The starting design was an antibody Fv directed at a DUF4160 domain-containing protein from Flavobacteriales.

Target: MRVLGTIPHPRFKIVAYTLENQFYVEIEAGPMKQCHKLHKEQAKNLEGIRQWLDETFLDETYQLFERMYTASQDSVKRHFKD

Starting design: VH: QVQLVQSGAEVKKPGSSVKVSCKASGGIIKNLEISWVRQAPGQGLEWMGWIAVIFGMTNYAQKFQGRVIITADESSNTAYMELNSLKSEDTAVYYCAKALRTKNSSGRLTLSGGLDIWGQGTMVTVSS VL: DIVLTQTPLSLPVSLGDQASISCRSSQSVLGSNGYLYLHWYLQKPGQSPKLLIYKISNRFSGVPDRFSGSGSGTDFTLKISRVEAEDLGVYFCSQDDGGVIYTFGAGTKLELK

Numbering runs sequentially along each chain, and residues without a heavy-chain or light-chain label belong to the target. All structures and binding effects were computed, not measured, and may be mistaken.

The heavy chain lay along a target helix. Heavy-chain Ile54, Phe55 and Met57 covered the area around Tyr62, Glu66 and Tyr69, while heavy-chain Leu109 and Leu111 gripped Gln63 and Asp59. Salt bridges joined heavy-chain Glu33 to Arg11, heavy-chain Arg101 to Glu66, and heavy-chain Arg108 to Glu60. The light chain met Glu55 through CDR-L1 and the Pro10–Arg11 loop through CDR-L3.

## Mutant 1

Heavy-chain p.Phe55Leu with light-chain p.Asp97Tyr had a strongly negative predicted effect. In CDR-H2, the smaller leucine lost the ring's contacts with Gly30, Pro31 and Tyr69. The tyrosine lay against Pro8 instead of Pro10, and the pose shifted. Neither edit could be blamed alone, and the starting design remained the working design.

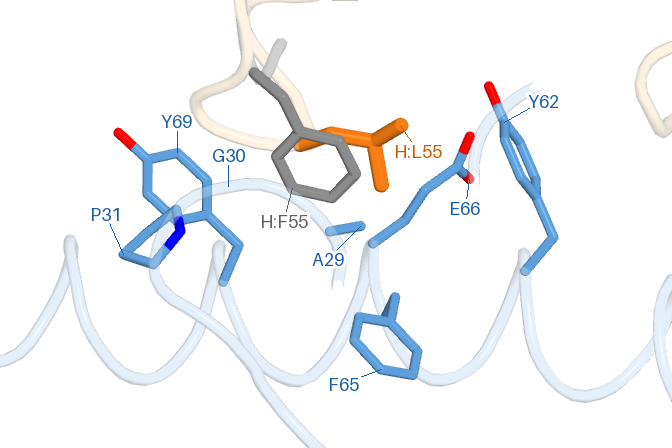
Heavy-chain p.Phe55Leu near Pro31, Tyr62 and Tyr69, with the old side chain gray, the new one orange and target residues blue. Each close-up shows one of several predicted models, with close polar atoms joined by dashes; only those that persist from model to model count as bonds in the text.

## Mutant 2

The predicted effect was positive for heavy-chain p.Ile54Leu and p.Phe55Leu with light-chain p.Gly98Ala. This time heavy-chain Leu55 retained Pro31 and Tyr69, and its neighbour still covered Glu66 and Tyr69. The alanine added a contact with Pro10 while keeping the backbone hydrogen bond to Arg11, so its methyl group may have filled a small gap. This became the working design.

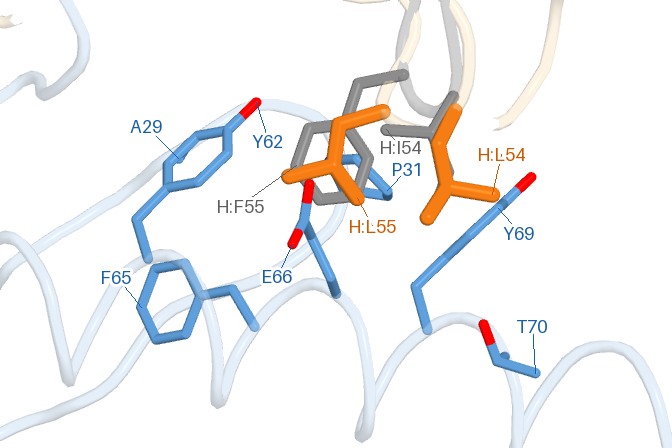
Heavy-chain p.Phe55Leu and p.Ile54Leu beside Pro31, Tyr62, Glu66 and Tyr69.

## Mutant 3

Heavy-chain p.Met57Ile and p.Leu109Ile, plus light-chain p.Tyr37His, gave a positive predicted effect. Heavy-chain Ile57 gave up Arg11 but stayed against Ala29, Gly30 and Tyr62, while heavy-chain Ile109 added packing to its backbone bond with Gln63. The histidine preserved the hydrogen bond to Glu55. Less flexible, branched side chains possibly fitted more snugly. All three edits were carried forward.

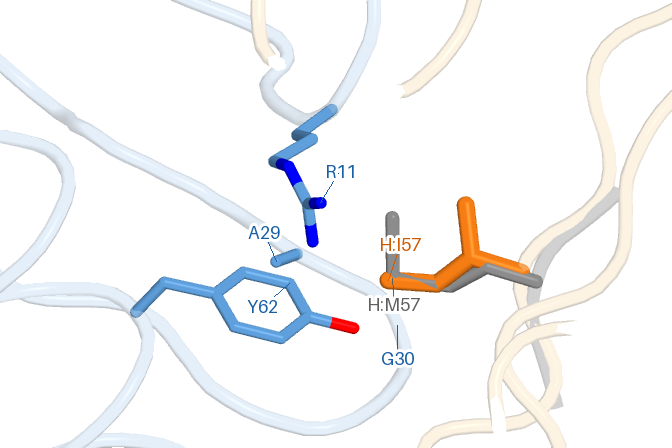
Heavy-chain p.Met57Ile near Arg11, Ala29, Gly30 and Tyr62.

## Mutant 4

For heavy-chain p.Ile57Trp with light-chain p.Gly34Ile, the predicted effect was strongly negative. Tryptophan hydrogen-bonded to the Arg11 backbone but lost Ala29 and Tyr62, suggesting that its ring was too large to settle there. The light-chain isoleucine newly contacted Asp54. Both edits were dropped.

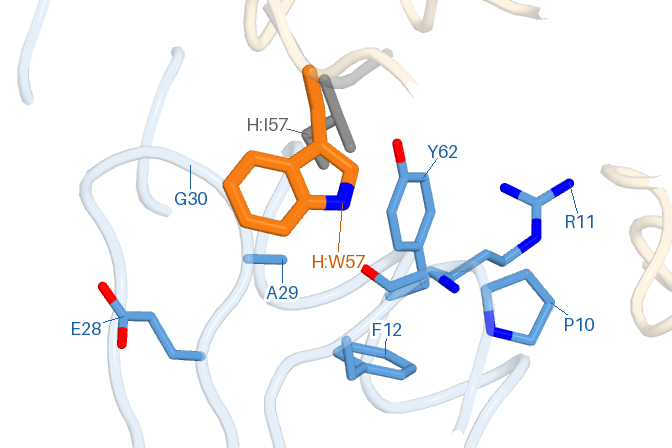
Heavy-chain p.Ile57Trp among Arg11, Ala29, Gly30 and Tyr62.

## Mutant 5

Pairing heavy-chain p.Glu33Arg and p.Leu111Glu had a large negative predicted effect. No reliable pose emerged. Charge repulsion was a plausible cause: arginine replaced the salt-bridge partner of Arg11, and glutamate replaced a leucine nestled beside acidic Asp59. The working design stood.

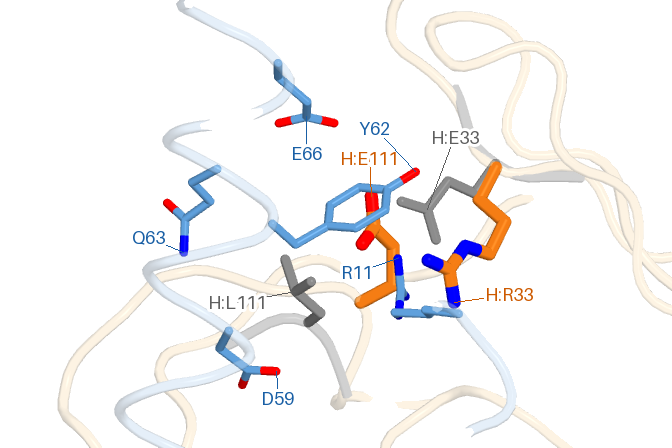
Heavy-chain p.Leu111Glu and p.Glu33Arg laid onto the earlier pose, near Arg11, Asp59 and Glu66.

## Mutant 6

Heavy-chain p.Lys30Asn and p.Asn31Lys with light-chain p.Asp97Tyr were predicted to be neutral. Neither CDR-H1 position touched the target consistently, before or after. The tyrosine rested on Pro10 as aspartate had, so it apparently could be accommodated in this setting. Nothing was retained.

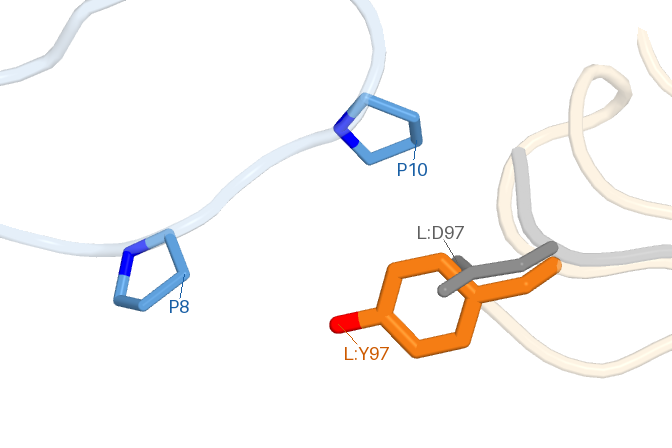
Light-chain p.Asp97Tyr beside Pro8 and Pro10.

## Mutant 7

The predicted effect of heavy-chain p.Leu54Gln with light-chain p.Tyr35Asn was neutral. Glutamine kept the leucine's contacts and added hydrogen bonds to Thr70 and the Glu66 backbone. Asparagine, shorter than tyrosine, only grazed His9 and Glu55. Gain and loss may have cancelled, and neither edit was kept.

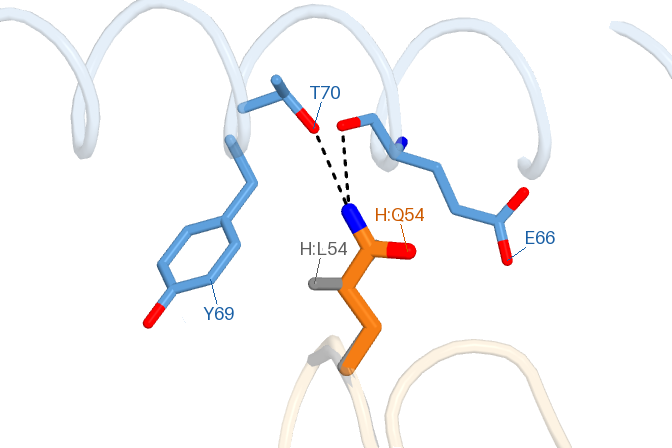
Heavy-chain p.Leu54Gln near Glu66, Tyr69 and Thr70.

## Mutant 8

A strongly negative predicted effect followed heavy-chain p.Leu55Phe and p.Ile109Tyr with light-chain p.Ala98Trp. Phenylalanine added Gly30 and Met32, and tryptophan spread onto His9, Glu55 and Leu58. However, the tyrosine lost packing against Gln63, and heavy-chain Ile57 left Tyr62. The added rings may have disturbed the existing fit despite reaching further. The mutant was discarded.

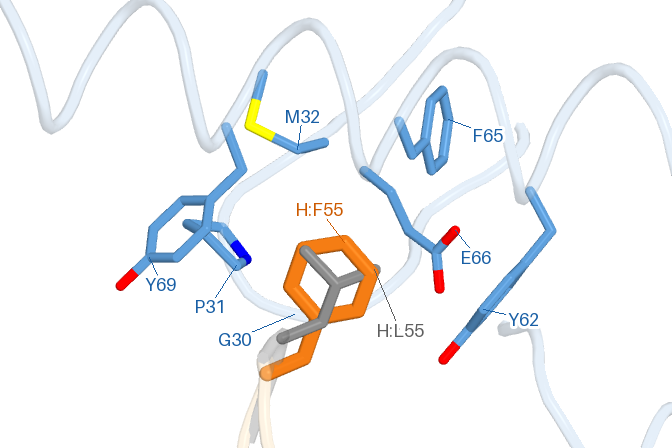
Heavy-chain p.Leu55Phe among Pro31, Met32, Tyr62 and Tyr69.

## Mutant 9

Heavy-chain p.Trp50Gln and p.Ile57Val with light-chain p.Asn33Arg had essentially no predicted effect. Glutamine lost the tryptophan's contact with Arg11, valine held only Ala29, and arginine merely brushed Arg50. New hydrogen bonds, from the heavy-chain Leu111 backbone to Arg11 and heavy-chain Ser112 to Glu55, perhaps compensated. The working design was unchanged.

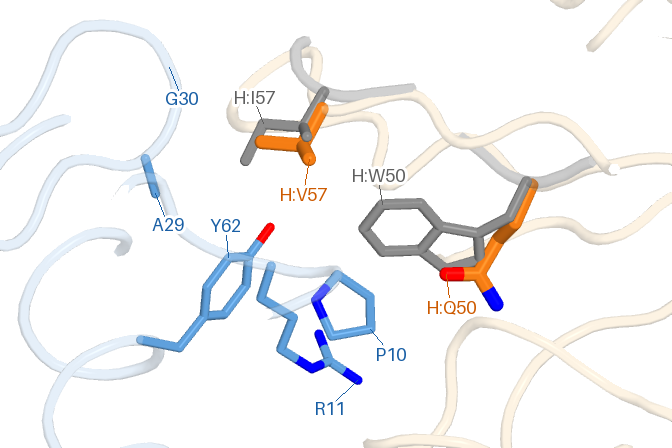
Heavy-chain p.Ile57Val and p.Trp50Gln near Arg11, Ala29 and Tyr62.

## Mutant 10

With heavy-chain p.Leu55Asn and p.Arg108Lys plus light-chain p.Ala98Val, the predicted effect was sharply negative. The complex could not be modelled confidently. Asparagine likely suited the greasy Pro31–Tyr62–Phe65 surface poorly, although changing the partners of Glu60 and Pro10 could also have mattered. The edits were set aside.

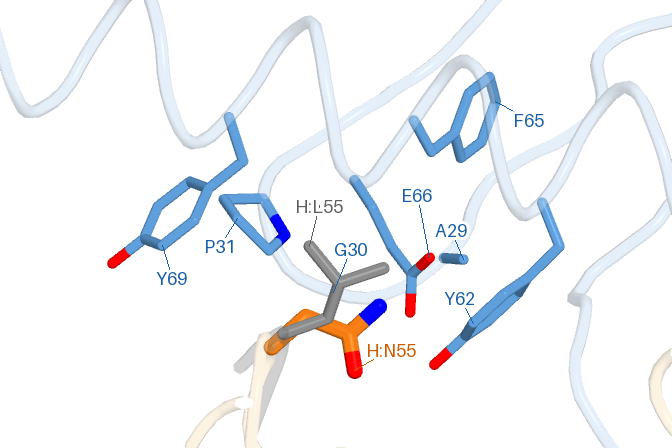
Heavy-chain p.Leu55Asn laid onto the earlier pose, near Pro31, Tyr62 and Phe65.

## Mutant 11

Heavy-chain p.Leu54Thr with light-chain p.Asn33Tyr and p.Gly99Glu produced a large negative predicted effect. Threonine lost Tyr69, tyrosine moved onto His9, and glutamate skimmed Pro8 where glycine had skimmed Arg11. Heavy-chain Leu55 and Ile57 also lost Pro31 and Tyr62, respectively, suggesting a looser CDR-H2 grip. None was adopted.

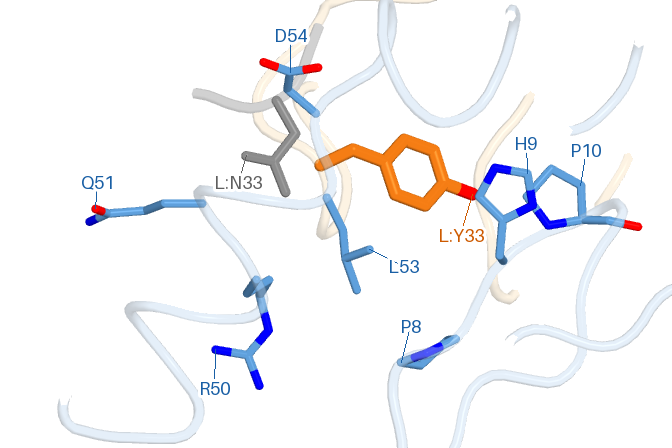
Light-chain p.Asn33Tyr near His9, Arg50 and Asp54.

## Mutant 12

The predicted effect was negative for light-chain p.Ala98Val and p.Val100Met. The new valine kept the backbone bond and added packing against His9 and Arg11, but methionine lost Arg11 and held only Pro10. Larger side chains may have crowded this loop, and the working design stayed.

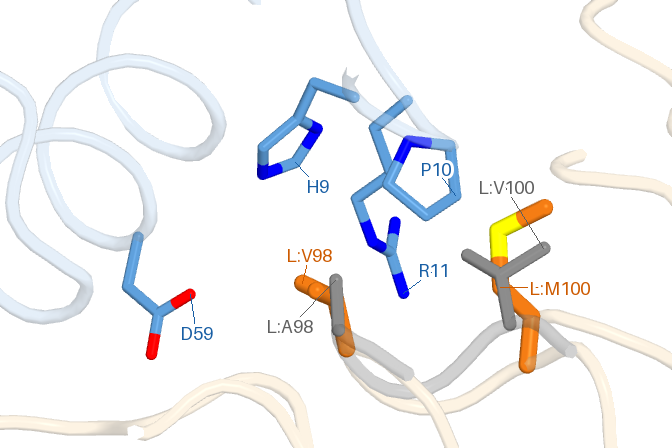
Light-chain p.Ala98Val and p.Val100Met beside His9, Pro10 and Arg11.

## Mutant 13

Combining heavy-chain p.Leu54Tyr with light-chain p.Gly99Ala had a strongly negative predicted effect. Without a trustworthy pose, contacts could not explain it. Tyrosine may have been too bulky beside Glu66 and Tyr69, or CDR-L3 may have needed glycine's flexibility. Both edits were rejected.

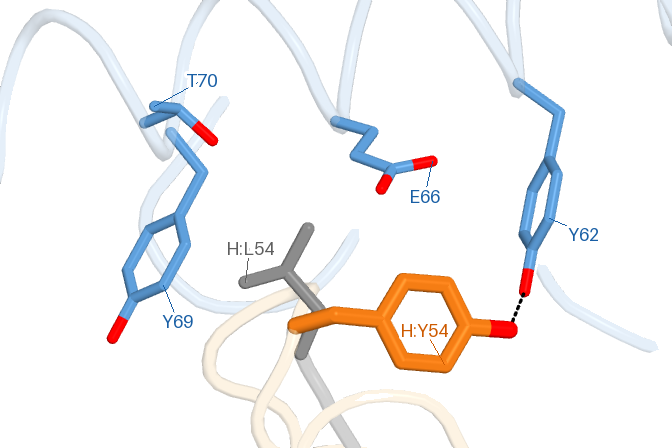
Heavy-chain p.Leu54Tyr near Glu66, Tyr69 and Thr70.

## Mutant 14

Heavy-chain p.Ile57Leu and p.Asn59Thr with light-chain p.Tyr35Phe came out neutral in predicted effect. Leucine kept Ala29 and Tyr62 but lost Gly30, and threonine gave up the hydrogen bond to the Pro10 backbone. Phenylalanine extended from Glu55 onto His9, Asp54 and Leu58, possibly offsetting those losses. The edits went no further.

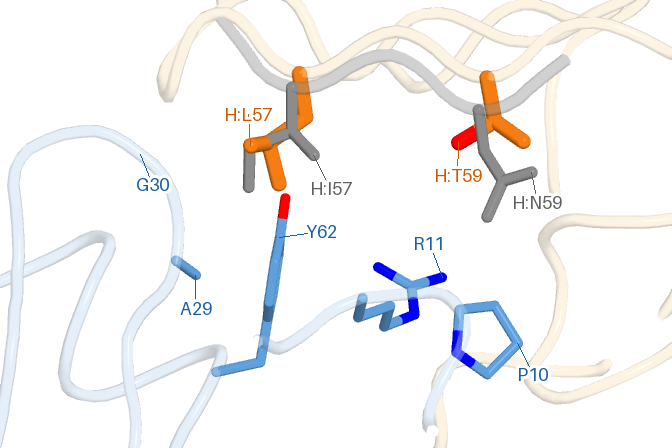
Heavy-chain p.Ile57Leu and p.Asn59Thr near Pro10, Ala29 and Tyr62.

## Mutant 15

For heavy-chain p.Leu55Gln, p.Arg108Val and p.Leu111Tyr, the predicted effect was negative by a wide margin. Glutamine retained only Tyr69, valine could not form the Glu60 salt bridge, and tyrosine touched only Tyr62. Heavy-chain Arg101 also lost its bridge to Glu66. Several anchors seemed to have weakened together, and the mutant was dropped.

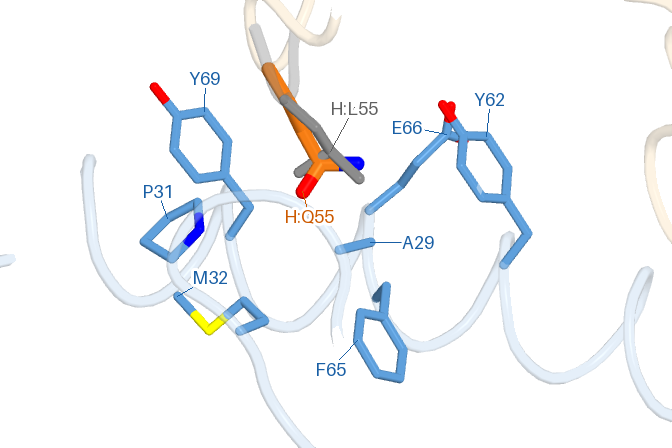
Heavy-chain p.Leu55Gln near Pro31, Tyr62 and Tyr69.

## Mutant 16

Heavy-chain p.Thr110Ser with light-chain p.Asp96Glu had a positive predicted effect. Serine grazed Glu55 as well as Asp59, while the light-chain position still made no lasting target contact. Heavy-chain Ser112 gained a hydrogen bond to Glu55, and heavy-chain Leu55 lost Phe65. The direct contacts explained little, though the loops may have settled differently. Both edits were kept.

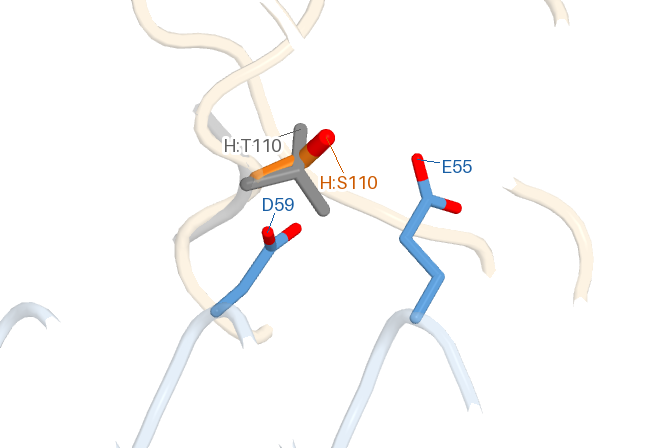
Heavy-chain p.Thr110Ser beside Glu55 and Asp59.

## The final design

Mutant 16, which included the edits of mutants 2 and 3, was the best design. Its modelled interface was confident, and its predicted effect relative to the start was strongly positive.

Final design: VH: QVQLVQSGAEVKKPGSSVKVSCKASGGIIKNLEISWVRQAPGQGLEWMGWIAVLLGITNYAQKFQGRVIITADESSNTAYMELNSLKSEDTAVYYCAKALRTKNSSGRISLSGGLDIWGQGTMVTVSS VL: DIVLTQTPLSLPVSLGDQASISCRSSQSVLGSNGYLHLHWYLQKPGQSPKLLIYKISNRFSGVPDRFSGSGSGTDFTLKISRVEAEDLGVYFCSQEDAGVIYTFGAGTKLELK

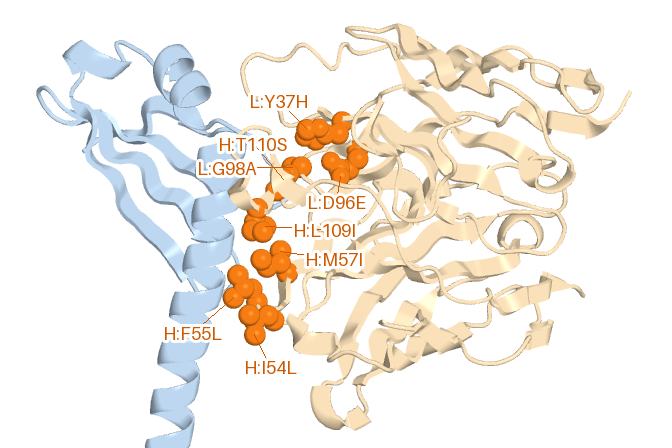
The final complex, with the target pale blue, the binder pale orange and side chains that differ from the start as orange spheres.

## What the target wanted

The predictions favored medium-sized aliphatic side chains along the target helix and neighbouring Ala29–Pro31: heavy-chain Leu54, Leu55, Ile57, Ile109 and Leu111. The best design also kept complementary charges, with heavy-chain Glu33 facing Arg11 and heavy-chain Arg101 and Arg108 facing Glu66 and Glu60. Glu55 took hydrogen bonds from light-chain His37 and heavy-chain Ser112, while the Pro10–Arg11 loop suited compact light-chain Ala98 and Val100.

The predictions disfavored mutants with polar amides at heavy-chain 55, tryptophan at heavy-chain 57, a reversed charge at heavy-chain 33, or replacements for heavy-chain Leu111. The same held for losing light-chain Gly99 or exceeding alanine's size at light-chain 98. Every edit had companions, so these remained inferences, but a compact fit with matched charges generally fared better than added bulk.